Antibody edits against glutathione-dependent formaldehyde-activating protein (GFA)

A tyrosine at the very end of the GFA chain marked one edge of this site, which otherwise ran across strands and loops mixing charged, polar and aromatic side chains. The binder was an antibody Fv. All structures and outcomes here were predicted by computer, and none was measured.

Target sequence: MKTIHKGACLCGEIRFTVATPLGAGDVCHCVQCRKWTGHQFANTEVPRAALSIEGEQHLKWFHSSNKVRRGFCNHCGSSLFFDPIDTVKHQWIGIALGAFESPTHTKINLHIFTAEKGDYYEITDGAKQNDY

Starting Fv: VH: EVQLEESGPELVRPGTSVKISCKASGYTSTHSYIGWVKQRPGHGFEWIGDISPGDGRTTNNEKFRGKAILTADTSSSTAYMQLSSLTSEDSAVYFCARLNYKDFYVDYWGQGTSVTVSS VL: DIVLTQAAFSNPVTLGASASISCRSSKSLVKKDVVTDLYWYLQKPGQSPQLLIYQVSNRFSGAPDRFSGSGSGTDFTLRISRVEAEDVGVYYCAQDDGGIYTFGGGTKLEIK

Antibody residues are marked HC or LC, for heavy or light chain, and numbered sequentially along each chain. Unmarked residues belong to GFA. Each step was made on the best design so far and compared with it.

The first step, HC D50→S + HC Y101→R + LC Y54→R + LC S61→D, came out behind in the prediction. HC D50 had formed a salt bridge with K89, and HC Y101 had hydrogen-bonded to E45 while resting against W92 and I112. LC Y54 and LC S61 had bonded to E116 and Y132. The variant gave no reliable model, so the damage could not be traced, and the start was retained.

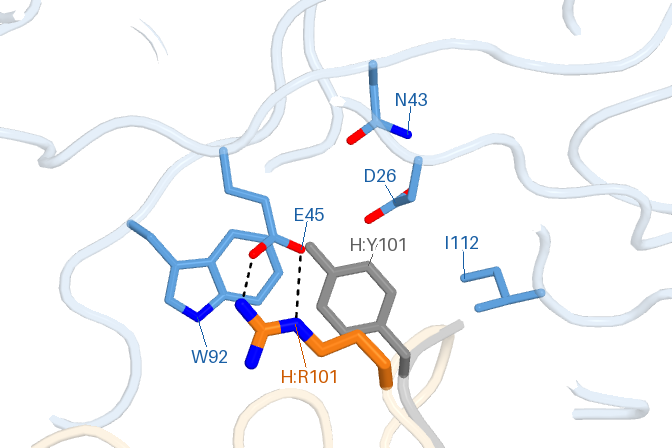
HC Y101→R near E45, W92 and I112, with the old side chain gray, the new one orange and target residues blue. These views use one predicted model apiece and draw its polar contacts as dashes; the text follows the consensus of the predictions, so the two can differ.

With HC K102→L, computed binding went up, and the edit was kept. Lysine and leucine both lay against C30 and F113 from CDR-H3, but leucine probably suited those nonpolar neighbors better because it brought no charge. Next door, HC Y101 gained contact with N43 and F82, although some LC hydrogen bonds were lost.

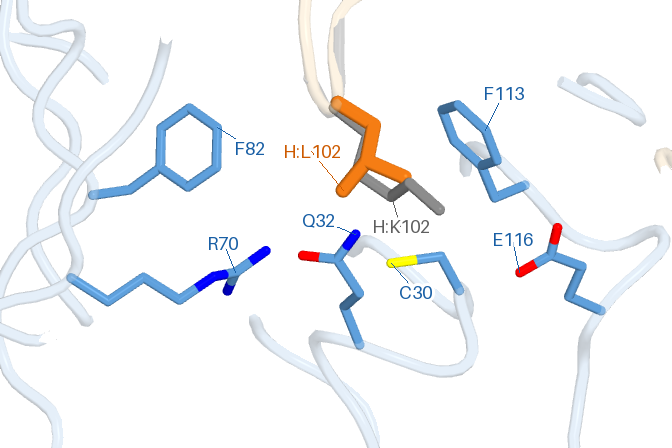
HC K102→L with C30, F82 and F113.

HC Y27→F + HC R57→K + LC D97→L was predicted to stabilize the complex and was carried forward. The new side chains only grazed the target, at N130, the V88 to Q91 loop and N66 respectively. New hydrogen bonds appeared elsewhere, from HC Y33 to W92 and from LC Y39 to K67, so the benefit may have been indirect.

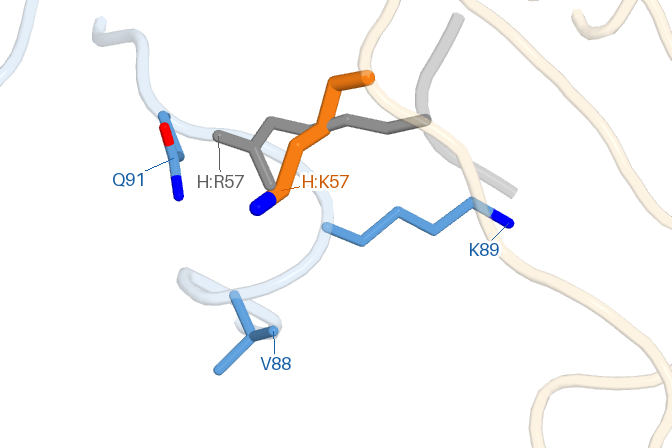
HC R57→K beside V88, K89 and Q91.

Next came LC D37→S, and computed binding went down. The CDR-L1 aspartate had hydrogen-bonded to N66, whereas the shorter serine only brushed S65 and N66. HC D103 also lost its bond to Q32. Weaker polar contact plausibly explained the result in this background, and the aspartate stayed.

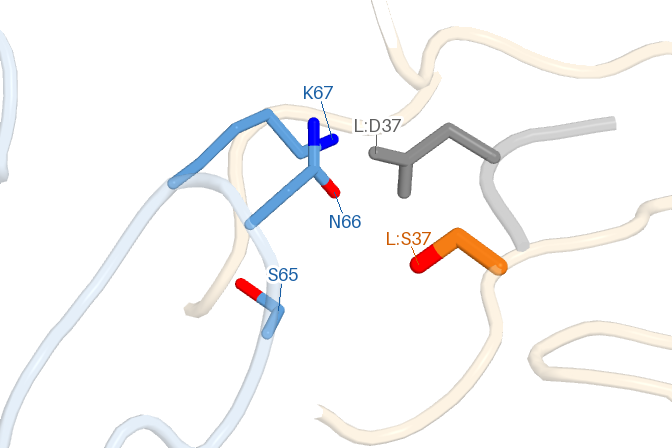
LC D37→S near S65, N66 and K67.

HC T59→P + HC F104→H + LC D33→G + LC F60→W was predicted to destabilize the complex and was dropped. HC F104 had nestled among K67, V68, P84, H90 and W92. Histidine, smaller and more polar, kept a backbone bond to K67 but packed only against P84 and H90, and the proline gave up contact with K89. Either loss could have mattered, while the LC edits changed little locally.

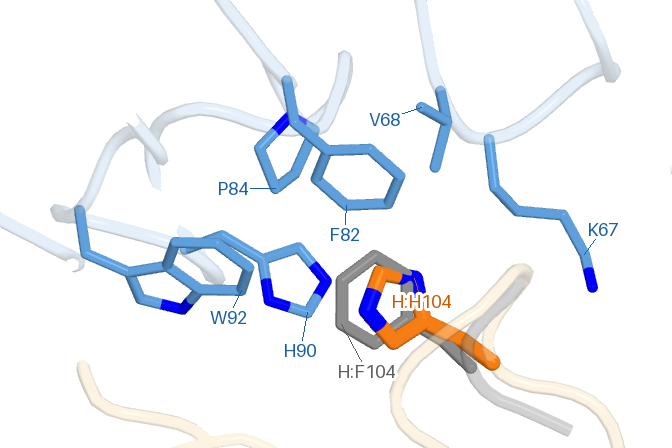
HC F104→H among K67, V68, P84, H90 and W92.

After HC F27→W + HC L102→E + LC D96→I, computed binding fell sharply, and the set was discarded. No dependable model of the complex emerged. The glutamate put a charge where leucine had met C30 and F113, and the isoleucine removed the salt bridge from LC D96 to K67, making both plausible causes.

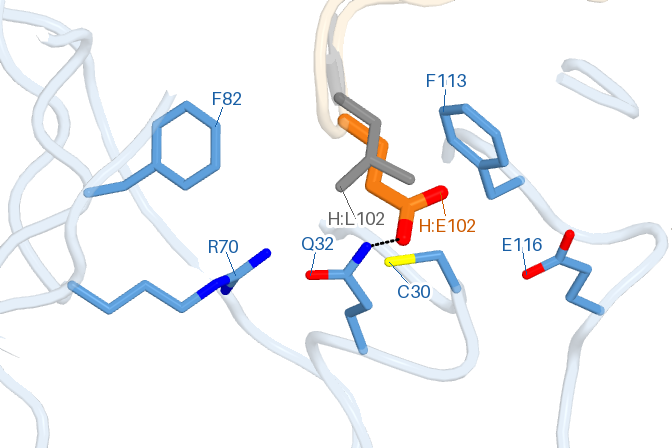
HC L102→E near C30, F82 and F113.

LC D96→K, on its own, came out far behind in the prediction and was also discarded. Again the binder could not be placed with confidence. Reversing this CDR-L3 charge would exchange the attraction to K67 for repulsion, which suggested that the salt bridge was an anchor.

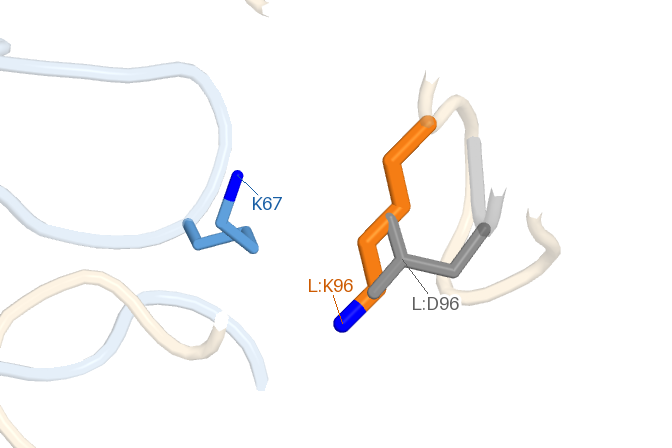
LC D96→K and the target's K67.

HC Y33→D + HC D55→E + LC D33→G + LC D37→S raised computed binding and became the best design so far. In CDR-H1, HC D33 traded the tyrosine's packing on K89 for a salt bridge and still bonded to H90. The longer HC E55 reached the backbone of Q91. LC G33 remained peripheral, and LC S37 again lost the N66 bond. Since that serine had been unfavorable alone, the HC gains may have outweighed it.

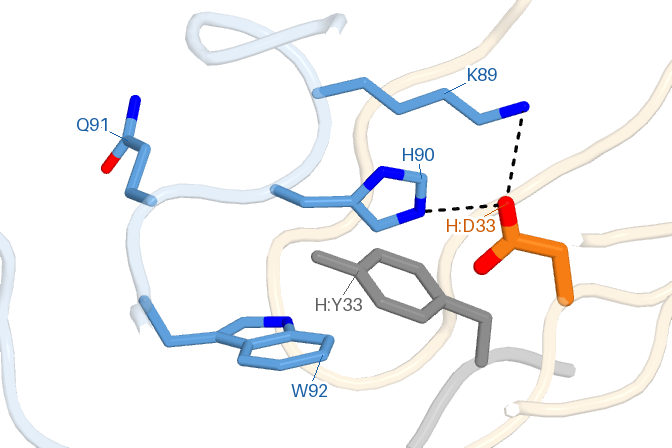
HC Y33→D beside K89, H90, Q91 and W92.

The step HC S52→V + HC T59→I + LC L97→F came out behind in the prediction and was set aside. Valine added packing on H90, but isoleucine replaced the threonine's hydrogen bond to K89 with nonpolar contact, and LC F97 lost a backbone bond to N66. One reading was that K89 preferred polar partners to extra hydrocarbon.

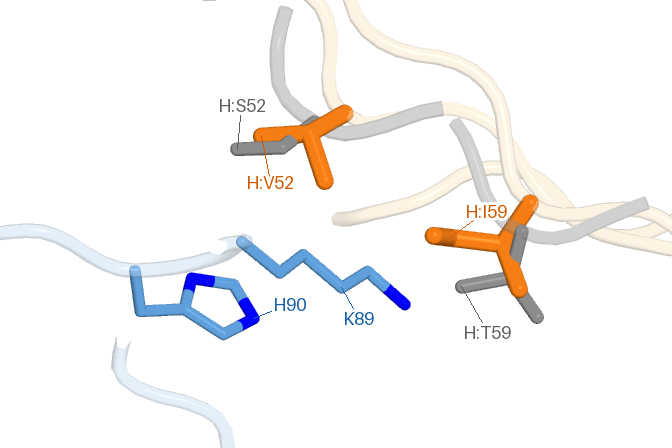
HC S52→V + HC T59→I around K89 and H90.

LC V35→P was predicted to stabilize the complex and was adopted. Proline still touched S64 but gave up the valine's contact with F62 and its backbone bond to H63. Meanwhile LC S37 and LC D96 gained hydrogen bonds to N66. The ring may have held CDR-L1 in a shape better suited to that asparagine.

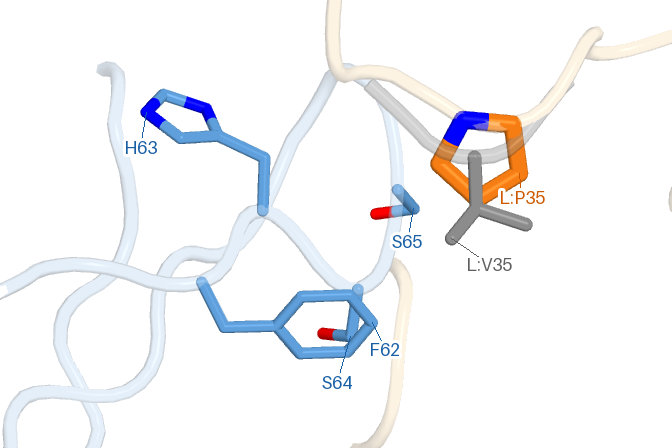
LC V35→P along F62, H63, S64 and S65.

HC F27→Y + LC G33→D + LC G98→D left computed binding essentially unchanged and was not taken up. Before and after, HC position 27 skimmed N130 and Y132, LC position 33 skimmed H63, and LC position 98 had no lasting contact. These looked like tolerant positions on the rim.

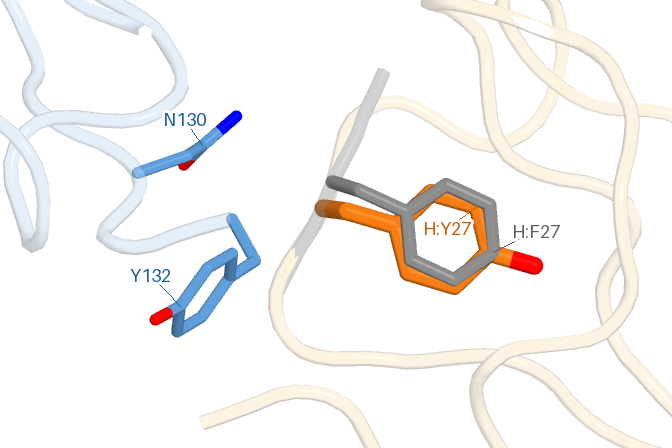
HC F27→Y near N130 and Y132.

HC T28→Y + HC S52→I + HC R98→V + LC D96→T was predicted to destabilize the complex severely and was rejected. The tyrosine and isoleucine added packing on L110 and H90. However, valine lost the arginine's bond to the Y132 backbone, and threonine lost the K67 salt bridge and the bonds to N66. HC Y101 also let go of E45. The earlier LC D96 variants made that edit the leading suspect.

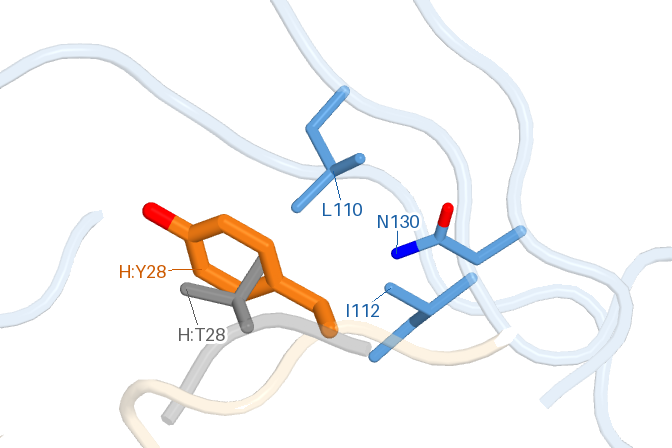
HC T28→Y near L110, I112 and N130.

With HC S29→F + HC H31→K + LC G99→D, the design came out ahead in the prediction, and all three were kept. HC H31 had hydrogen-bonded to D26, while the longer, positively charged lysine formed salt bridges with both D26 and E45. The other new side chains made no persistent target contact, so lysine was the likeliest contributor, though it was never tried alone.

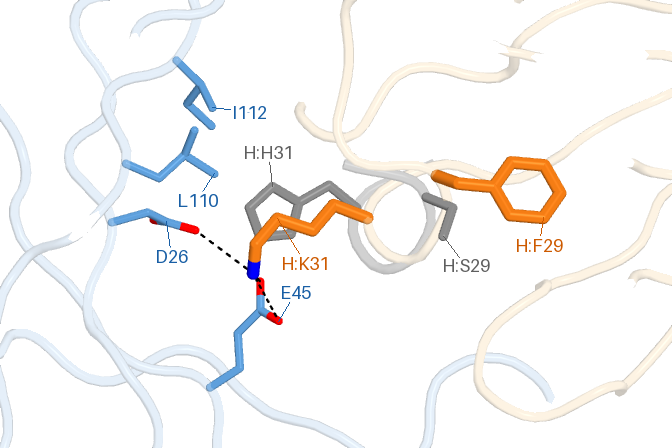
HC H31→K + HC S29→F with D26, E45, L110 and I112.

HC R98→Y lowered computed binding, so the arginine remained. Both residues hydrogen-bonded to the Y132 backbone, and the contacts did not explain the difference. Arginine's charge might have suited the carboxylate that ends the target chain there.

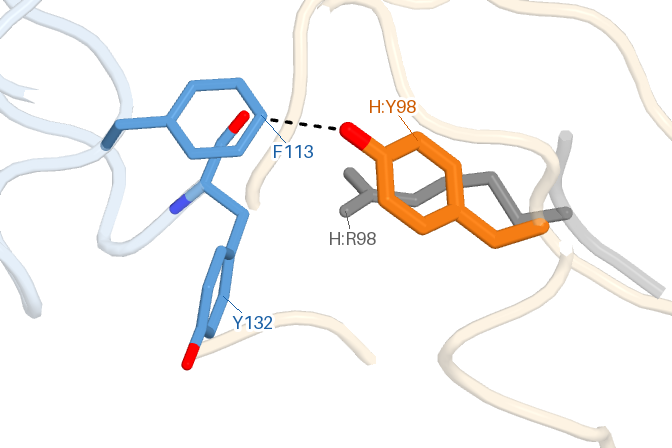
HC R98→Y beside F113 and Y132.

HC G26→I + HC D103→T + LC S37→M + LC L97→A came out well behind in the prediction and was abandoned. HC D103 had hydrogen-bonded to Q32, S64 and S65, but threonine held only S65. Methionine swapped the serine's N66 bond for packing. HC I26 gained a backbone bond to N130, and LC A97 stayed marginal. Lost hydrogen bonding along this polar stretch probably outweighed the gains.

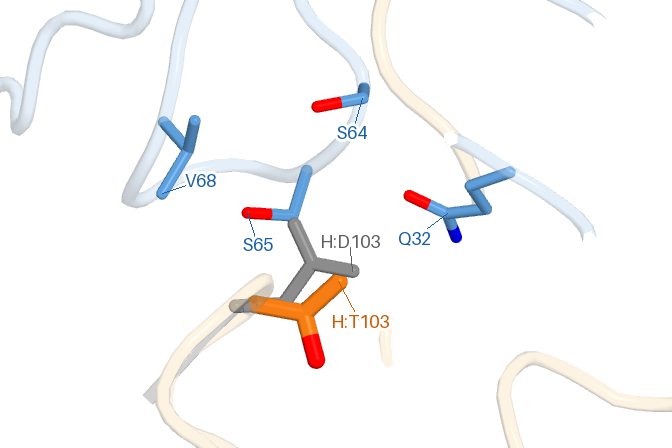
HC D103→T with Q32, S64, S65 and V68.

Under HC F27→Y + HC K31→F + LC S37→D, computed binding dropped steeply, and the edits were not kept. Phenylalanine lay against D26, E45 and L110 but could not replace the lysine's salt bridges. HC Y27 still only grazed the surface, and LC D37 preserved the N66 bond. Covering the acids with an uncharged ring seemed the main cost, although HC S52 and HC T59 also lost bonds to K89.

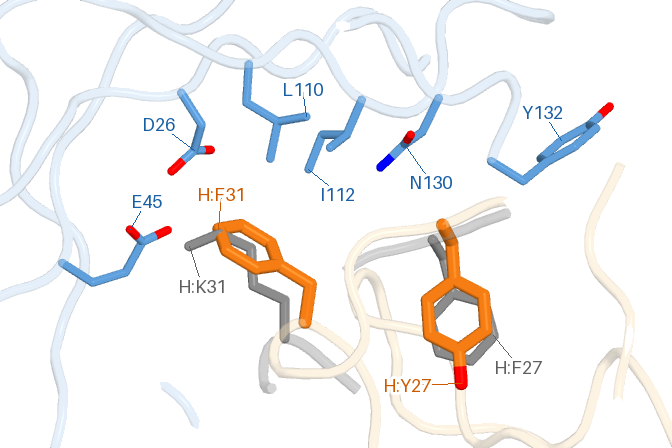
HC K31→F + HC F27→Y near D26, E45, L110 and N130.

The best design overall was the one completed by HC S29→F + HC H31→K + LC G99→D. It came out far ahead of the start in the prediction, with a confidently modelled interface.

Final Fv: VH: EVQLEESGPELVRPGTSVKISCKASGFTFTKSDIGWVKQRPGHGFEWIGDISPGEGKTTNNEKFRGKAILTADTSSSTAYMQLSSLTSEDSAVYFCARLNYLDFYVDYWGQGTSVTVSS VL: DIVLTQAAFSNPVTLGASASISCRSSKSLVKKGVPTSLYWYLQKPGQSPQLLIYQVSNRFSGAPDRFSGSGSGTDFTLRISRVEAEDVGVYYCAQDLGDIYTFGGGTKLEIK

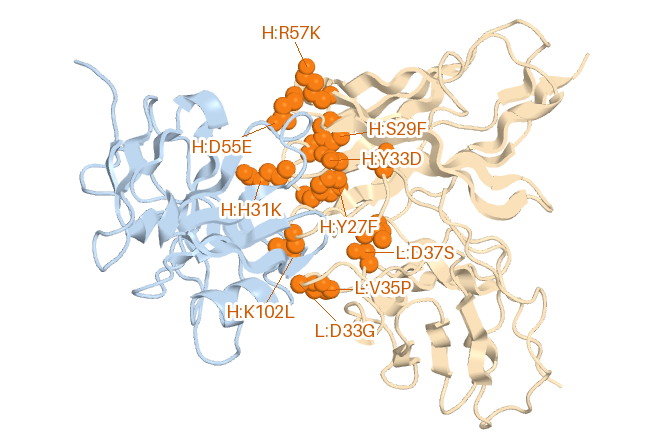
The final complex, with GFA pale blue, the Fv pale orange and side chains that differ from the start as orange spheres.

The predictions favored matching this target's charges. The clearest case was an acid at LC 96 facing K67, since every variant without it fell far behind. Grouped edits also pointed to lysine at HC 31 for D26 and E45, and to acidic or polar residues at HC 33, 50, 52, 55 and 59 around the K89 to Q91 loop. Arginine was preferred at HC 98, by Y132.

In CDR-H3, the predictions favored leucine at HC 102 against C30 and F113. Less directly, they supported tyrosine at HC 101, phenylalanine at HC 104 and aspartate at HC 103 for Q32, S64 and S65. In CDR-L1, they favored proline at LC 35 and a residue at LC 37 that could hydrogen-bond to N66. The changes to avoid were a positive charge facing K67, a charge against C30 and F113, and nonpolar bulk in place of a salt bridge or hydrogen bond.